Student: What surface does this minibinder cover? Its target is a tetratricopeptide repeat protein from Frankiaceae.

Target: MDDAQPGGAETDPDALLAKIRRANDLSHQGDLQAARGLYEDVLTRSRDHLGADQLRARAVVATLNLQGVLQQQGDGAGAVALYEDLLARLRRAVGDDHQETLLAEYNVAIIARAVGDMPKAREMFAANFEHRRRVFGDDHPLTVSCREALDETVG

Starting binder: DDDEDELAEVALQPYKYLFKKLKKSGKPFSKSDVDIFKAGYETISKVFPPPSGSLKKIVEEAEELLK

Modelled complex:
Amino acid sequence: MDDAQPGGAETDPDALLAKIRRANDLSHQGDLQAARGLYEDVLTRSRDHLGADQLRARAVVATLNLQGVLQQQGDGAGAVALYEDLLARLRRAVGDDHQETLLAEYNVAIIARAVGDMPKAREMFAANFEHRRRVFGDDHPLTVSCREALDETVG
Amino acid sequence: DDDEDELAEVALQPYKYLFKKLKKSGKPFSKSDVDIFKAGYETISKVFPPPSGSLKKIVEEAEELLK
């Protein structure tokens, strides 16, 4: 169903990239609401097609940049929720143990810490650490990196 | 692939802008600022290997300016 690249203009990777660039320009100009609208449109068009590598990459970039806009608007809870939605969709599209899924789990924790939700940050770092240990083993650089982030958060 | 290079460059633009803006402010970087740059670095480096050297430098400099 989604293992072939969609062929319509709605999901054209080049069109989505152009939209991300336009959203970046609007954000740079200070028009955060318009930038948000364009990033959200990229996500609407790509988020059900995350099995396709190019669409997944555009969705990940749009999510990353949109959460920055949401934080600038003071919507920290929205930034966290945005990444949680991406995480849920990645789990369905590429599986729980996929490196991009593990990275998204890590990023939920990072964003939660950035917006000051320390209980959620600790919970998510701990869960991601255990998950990375299971997938990569105790000594893998990504497992160690997550443990360091967790240690920085508990205090 | 030129398309992946273009996407990587587009992804970096907001981080470069934010970094320049914060440096011009003269104020110490917040922990929130550093976390934003770290999340960007990890995501962009994974999606567009090899890791972005310019974003790595941004993270390192932001950590030094946190104080």
């Amino acid at each position: 169903m989604d293992d072939a690249q969609p062929g319509g203009a709605e999901t054209d990777p080049d069109a989505l990239l152009a939209k991300i660039r336009r959203a970046n320009d609007l954000s740079h100009q200070g028009d955060l609401q318009a930038a948000r609208g364009l990033y959200e449109d990229v996500l609407t068009r790509s988020r059900d097609h995350l099995g396709a590598d190019q669409l997944r990459a555009r969705a990940v970039v749009a999510t990353l940049n949109l959460q920055g806009v949401l934080q600038q608007q003071g919507d920290g809870a929205g930034a966290v929720a945005l990444y949680e939605d991406l995480l849920a969709r990645l789990r369905r599209a590429v599986g729980d143990d996929h490196q991009e899924t593990l990275l998204a789990e890590y990023n939920v924790a990072i964003i939660a810490r950035a917006v000051g939700d320390m209980p959620k940050a600790r919970e998510m770092f701990a869960a991601n650490f255990e998950h990375r240990r299971r997938v990569f083993g105790d000594d893998h650089p990504l497992t160690v990196s997550c443990r360091e982030a967790l240690d920085e958060t508990v205090g | 692939d030129d398309d992946e290079d273009e996407l990587a460059e587009v992804a970096l633009q907001p981080y470069k802008y934010l970094f320049k803006k914060l440096k011009k402010s003269g104020k110490p970087f917040s922990k929130s600022d550093v976390d934003i740059f770290k999340a960007g670095y990890e995501t962009i480096s994974k999606v567009f290997p090899p890791p972005s050297g310019s974003l790595k430098k941004i993270v390192e400099e932001a950590e030094e300016l946190l104080k």

Tutor: Two binder helices lie across a helical face of the target. The first runs past target Leu17, Asn24 and Val61, the second past Leu103, Asn107 and Ile110, and both touch Leu64. Every structure and outcome here comes from prediction, with nothing measured in a lab.

Student: Each variant edits the best binder so far, the template. What about Tyr17→Phe with Ile36→Phe? The old residues rest on target His28 and Gln71, respectively.

Tutor: This variant is far less likely to bind, by the model, and has no reliable placement. Phenyl rings may suit those polar partners poorly, though either edit could be responsible.

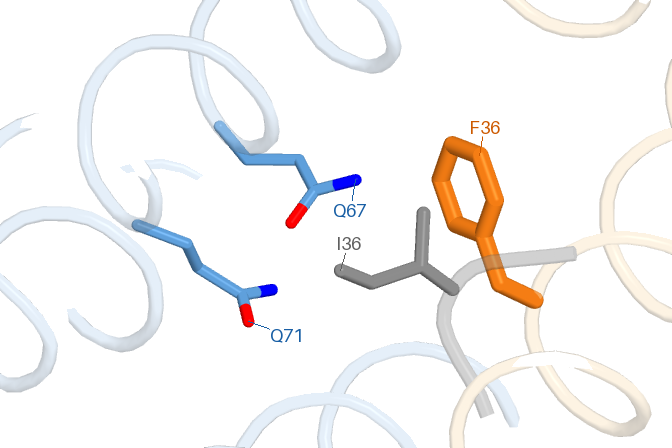
Ile36→Phe near target Gln67 and Gln71, with the old side chain gray, the new one orange and target residues blue. These views use one predicted model apiece and draw its polar contacts as dashes; the text goes by what most predictions agree on, which may be fewer bonds.

Student: And Leu18→Glu, where the leucine makes no consistent contact?

Tutor: Predicted binding holds steady, and the template stays. The glutamate also finds no partner, which probably explains the tolerance.

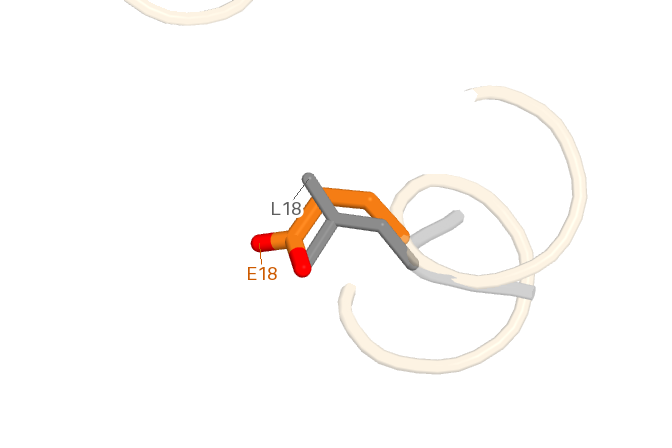
Leu18→Glu, with no target residue near enough to draw.

Student: Next come Asp3→Glu, Tyr17→Asn, Ile36→Asn and Lys46→Glu. On the target, Asp3 sits near the like-charged Asp14, Tyr17 touches His28, Ile36 touches Gln71, and Lys46 meets Gln99 and Leu103.

Tutor: Together they are predicted to boost binding, giving a new template. Glu3 gains a salt bridge to target Arg58, the asparagines hydrogen-bond to His28 and Gln71, and Glu46 keeps the bond to Gln99. Matching polar partners plausibly helps, but no single edit can take the credit.

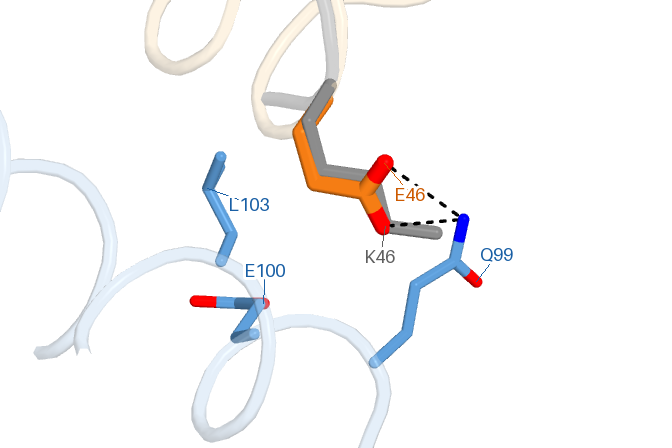
Lys46→Glu beside target Gln99, Glu100 and Leu103.

Student: What about Ala11→Ile with Phe48→Pro? Both old residues contact target Val61.

Tutor: Binding becomes much less likely, by the model, with no dependable pose. Isoleucine could crowd a tight spot, or proline could remove useful aromatic packing.

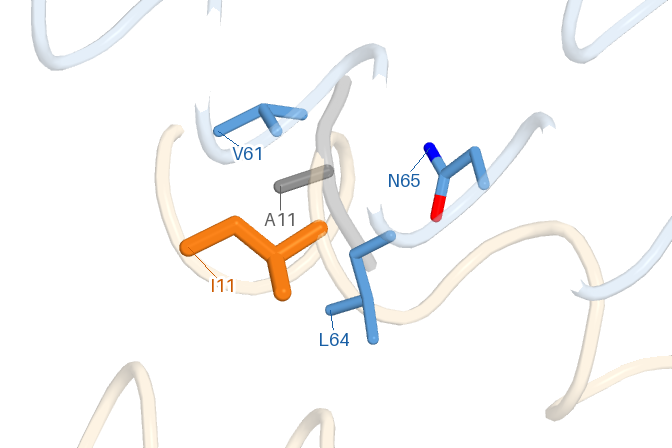
Ala11→Ile near target Val61, Leu64 and Asn65.

Student: And Leu7→His with Tyr15→Thr? Leu7 lies against target Leu17 and Ala57, and Tyr15 against Leu64.

Tutor: The pair is predicted to diminish binding. His7 keeps Leu17 and hydrogen-bonds to Arg58 but leaves Ala57, while Thr15 has no steady contact. Lost hydrophobic packing at either position could outweigh the new bond.

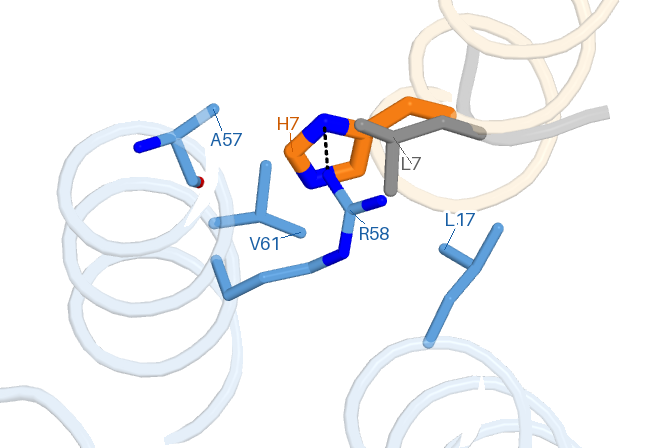
Leu7→His among target Leu17, Ala57, Arg58 and Val61.

Student: How does Ala11→Pro fare, at that contact with target Val61?

Tutor: Predicted binding falls sharply, and the binder has no trustworthy placement. Proline lacks a backbone NH and may distort the helix. Both replacements are also bulkier than alanine, so space may be limited.

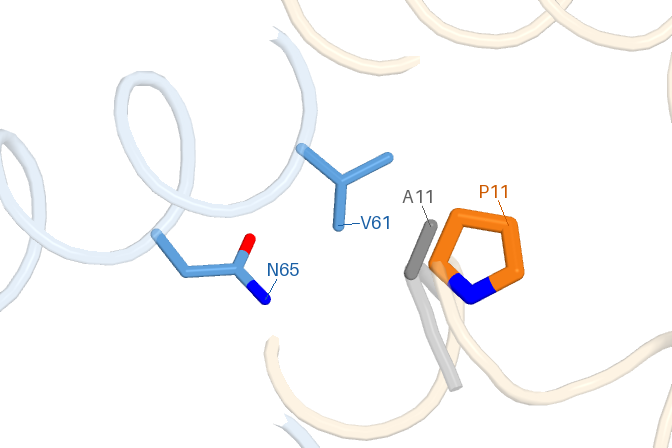
Ala11→Pro laid onto the template's pose, near target Val61 and Asn65.

Student: What of Glu42→Trp with Thr43→Gly? Glu42 grazes target Leu103 and Tyr106, while Thr43 touches Leu64 and hydrogen-bonds to Tyr83 and Asn107.

Tutor: The variant is about as likely to bind, by the model, and is not kept. Trp42 lies against Tyr106, whereas Gly43 gives up the threonine's bonds. A gain may offset a loss, or neither may matter much.

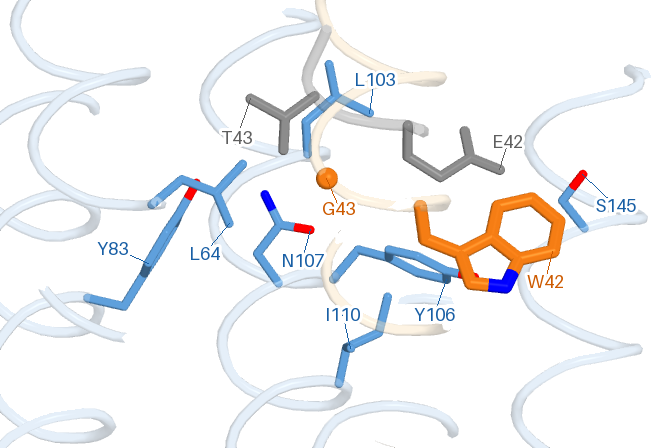
Glu42→Trp and Thr43→Gly near target Leu64, Tyr83, Tyr106 and Asn107.

Student: And Ala39→Phe? The alanine only brushes target Leu64, Asn107 and Ile110.

Tutor: It is predicted to diminish binding severely, leaving no credible pose. The ring is probably too large for the available space.

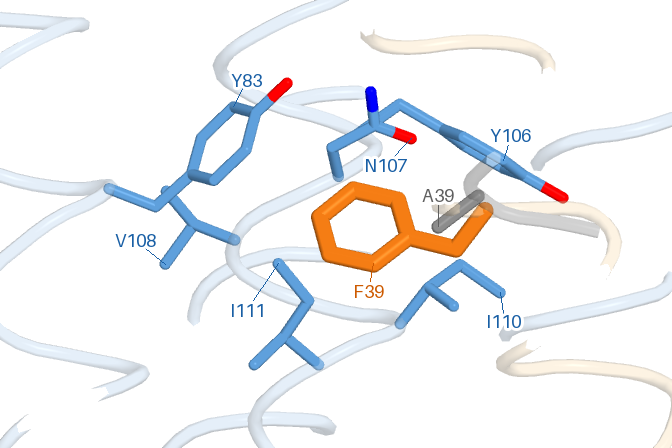
Ala39→Phe laid onto the template's pose, near target Tyr83, Asn107, Ile110 and Ile111.

Student: What does the reversal Glu3→Asp do? Glu3 pairs with target Arg58, close to Asp14.

Tutor: Predicted binding hardly moves, so Glu3 stays. Aspartate keeps the salt bridge and adds a hydrogen bond to Gln54. Either acid seems to serve, suggesting that the earlier combined gain came from positions 17, 36 or 46.

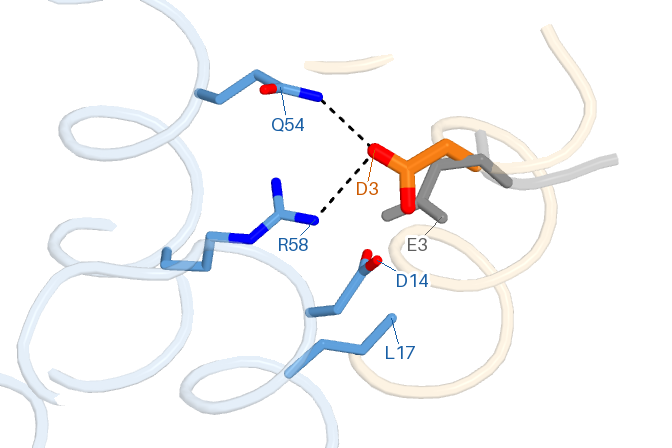
Glu3→Asp near target Asp14, Gln54 and Arg58.

Student: And Ala39→Val, again replacing those faint contacts with target Leu64, Asn107 and Ile110?

Tutor: By the model, this variant is more likely to bind, and it becomes the template. Valine nestles against target Ile110 and Ile111. It seems to fill a hydrophobic hollow that alanine underfills and phenylalanine overfills.

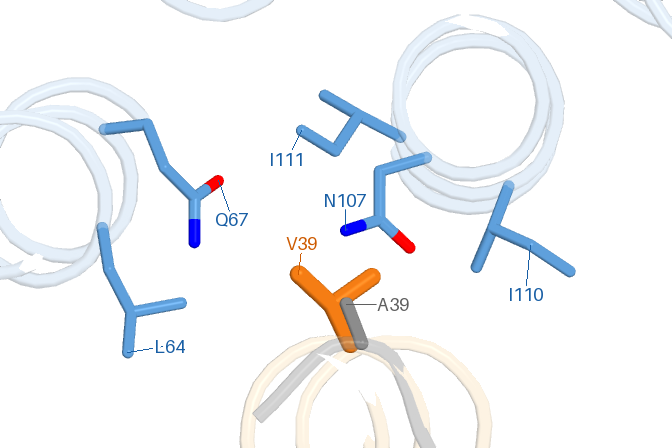
Ala39→Val beside target Asn107, Ile110 and Ile111.

Student: What about Glu42→Asn? The glutamate skims target Leu103, Tyr106 and Asn107.

Tutor: Predicted binding is essentially unchanged, as is the template. Asn42 settles against Tyr106, but some packing by binder Leu7 and Ile44 disappears, perhaps cancelling any benefit.

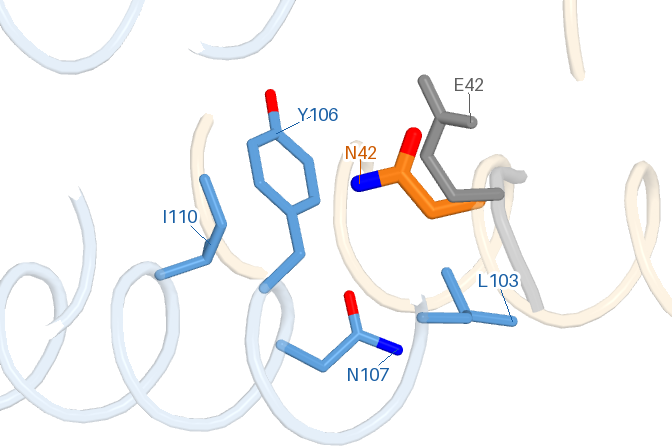
Glu42→Asn near target Leu103, Tyr106 and Asn107.

Student: And Val10→Trp? Val10 sits against target Leu17, Ile20 and Arg21, with its backbone bonded to Asn24.

Tutor: The model makes binding far less likely and cannot place the binder confidently. Valine already appears to fit snugly, so a bulky indole could push the helix away.

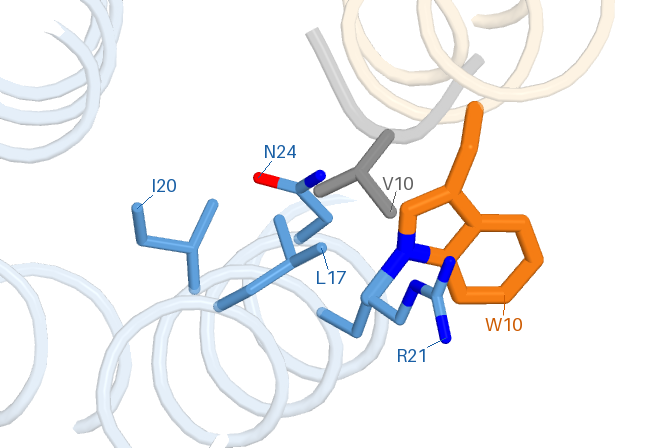
Val10→Trp among target Leu17, Ile20, Arg21 and Asn24.

Student: How about Tyr15→Phe, where the ring rests on target Leu64?

Tutor: There is no clear predicted effect, and Tyr15 stays. Phenylalanine preserves the contact, so the hydroxyl looks dispensable in this template.

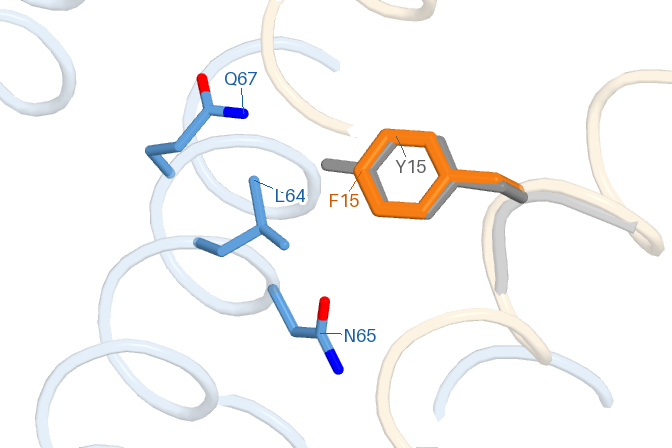
Tyr15→Phe near target Leu64, Asn65 and Gln67.

Student: And Pro14→Met? The proline lies against target Asn24.

Tutor: A large drop in binding is predicted. Methionine touches target Asn65 and Gly68 instead, while binder Glu6 and Ile44 lose packing on Leu17 and Leu64. The compact proline may set a local shape that seats the whole binder.

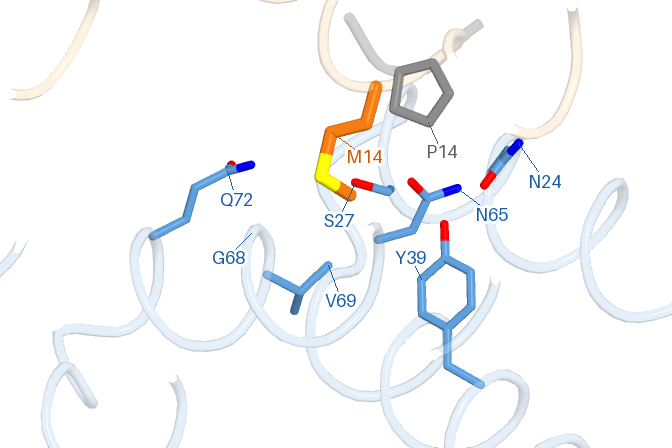
Pro14→Met near target Asn24, Asn65 and Gly68.

Student: What about Asn17→Arg with Val39→Glu? Asn17 hydrogen-bonds to target His28, and Val39 contacts Ile110 and Ile111.

Tutor: These edits are predicted to diminish binding greatly, and no convincing pose emerges. Burying a carboxylate beside isoleucines is probably costly, though the long arginine may contribute too.

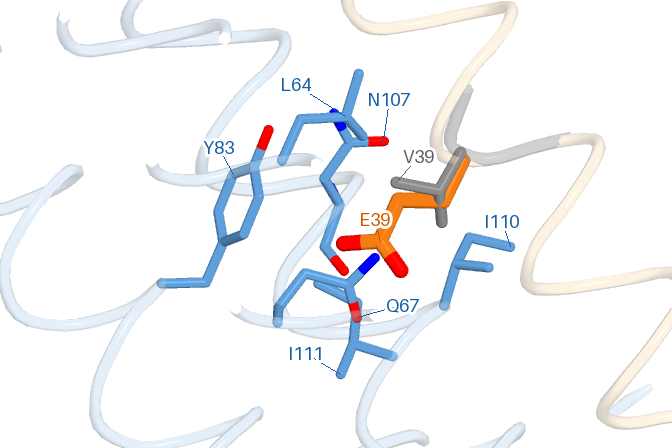
Val39→Glu laid onto the template's pose, near target Asn107, Ile110 and Ile111.

Student: And Gly40→Ala with Glu42→Asn? Gly40 just reaches target Leu64, and Glu42 skims Leu103, Tyr106 and Asn107.

Tutor: The pair makes binding more likely, by the model, and both edits enter the template. Ala40 presses on Leu64, Asn42 meets Tyr106, and binder Tyr15 gains hydrogen bonds to target Gln67 and the Leu64 backbone. Since Asn42 alone made no difference, alanine is the likelier cause, adding a methyl contact and perhaps steadying the helix.

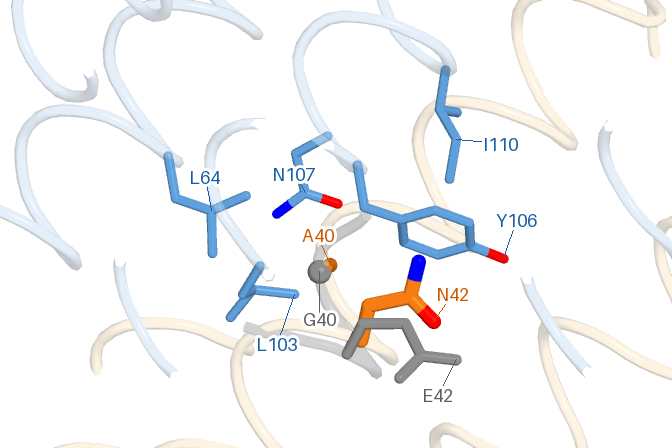
Gly40→Ala and Glu42→Asn near target Leu64, Tyr106 and Asn107.

Student: What of Leu7→Met with Asp35→Glu? Leu7 touches target Leu17, while Asp35 touches Ile110 and Ala114 and forms a salt bridge with Arg113.

Tutor: Predicted binding stays level, so neither is adopted. Met7 also reaches target Ala57, Arg58 and Val61, and Glu35 keeps the same partners, but binder Ser32 loses its hold on Ala114. The gains and losses may balance.

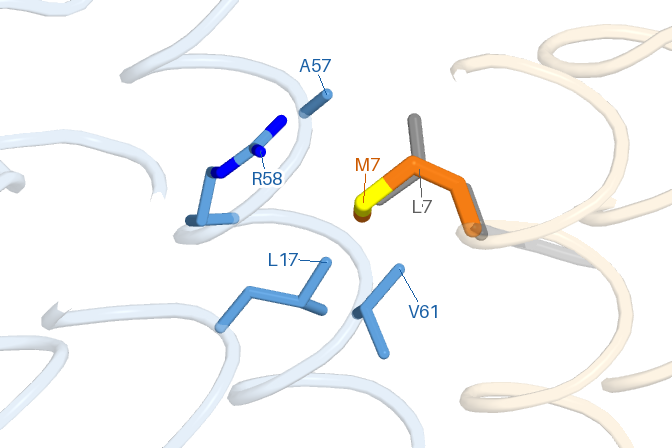
Leu7→Met among target Leu17, Ala57, Arg58 and Val61.

Student: And Val47→Leu? The valine contacts target Glu100.

Tutor: Leucine is predicted to boost binding and joins the template. It keeps Glu100 and extends to target Gln99 and Leu103, probably burying more nonpolar surface. Leucine also favors helices more than valine does.

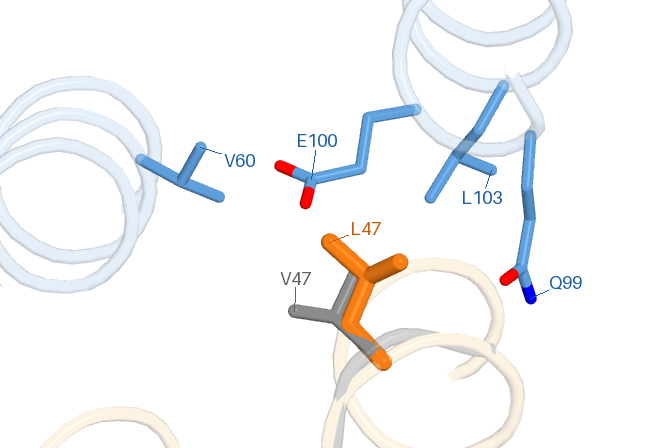
Val47→Leu beside target Gln99, Glu100 and Leu103.

Student: What about Gln13→Glu with Pro51→Tyr? Gln13 grazes target Asn24, and Pro51, in a loop, has no regular partner.

Tutor: This variant is more likely to bind, by the model, and both edits are kept. Glu13 hydrogen-bonds to Asn24, although it lies near the like-charged target Asp25, and Tyr51 makes no steady contact. The bond may help, but the contacts do not fully explain the gain.

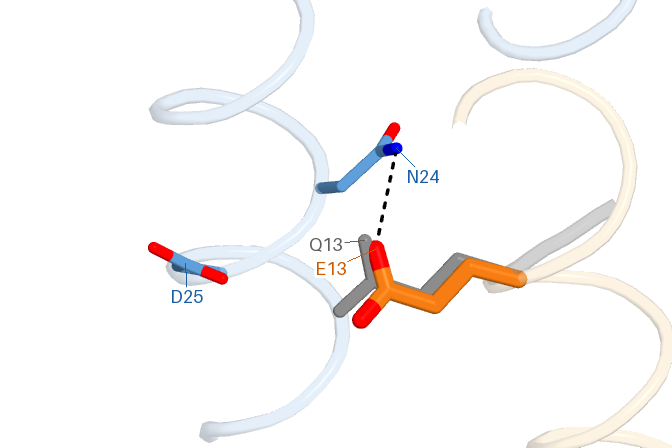
Gln13→Glu near target Asn24 and Asp25.

Student: Which design comes out best overall?

Tutor: That last variant, which by the model is far more likely to bind than the starting binder and has a confidently predicted interface.

Final binder: DDEEDELAEVALEPYKNLFKKLKKSGKPFSKSDVDNFKVAYNTISELFPPYSGSLKKIVEEAEELLK

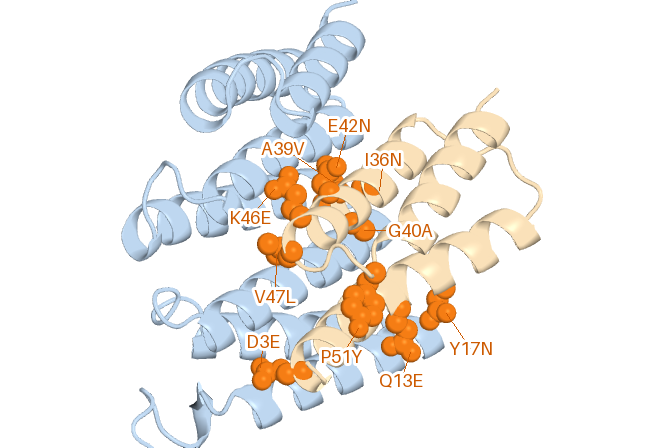
The final complex, with the target pale blue, the binder pale orange and side chains that differ from the start as orange spheres.

Student: So what does this target want from a binder?

Tutor: The predictions favor closely sized hydrophobic side chains: binder Val39 against target Ile110 and Ile111, Ala40 against Leu64, and Leu47 reaching Leu103. On the first helix, they favor keeping Val10, Ala11 and Pro14 compact, probably with leucine or methionine at 7 and an aromatic ring at 15.

Around that core, the favored design pairs binder Asn17 with target His28, Asn36 with Gln71 and Glu13 with Asn24, and has acids at 3, 35 and 46 facing Arg58, Arg113 and Arg132. These were never shown to help individually.

The predictions disfavor large rings at binder positions 10 and 39, proline at 11 and methionine at 14. With less certainty, since those edits came in pairs, they also argue against charge at 39 and phenylalanines at 17 and 36.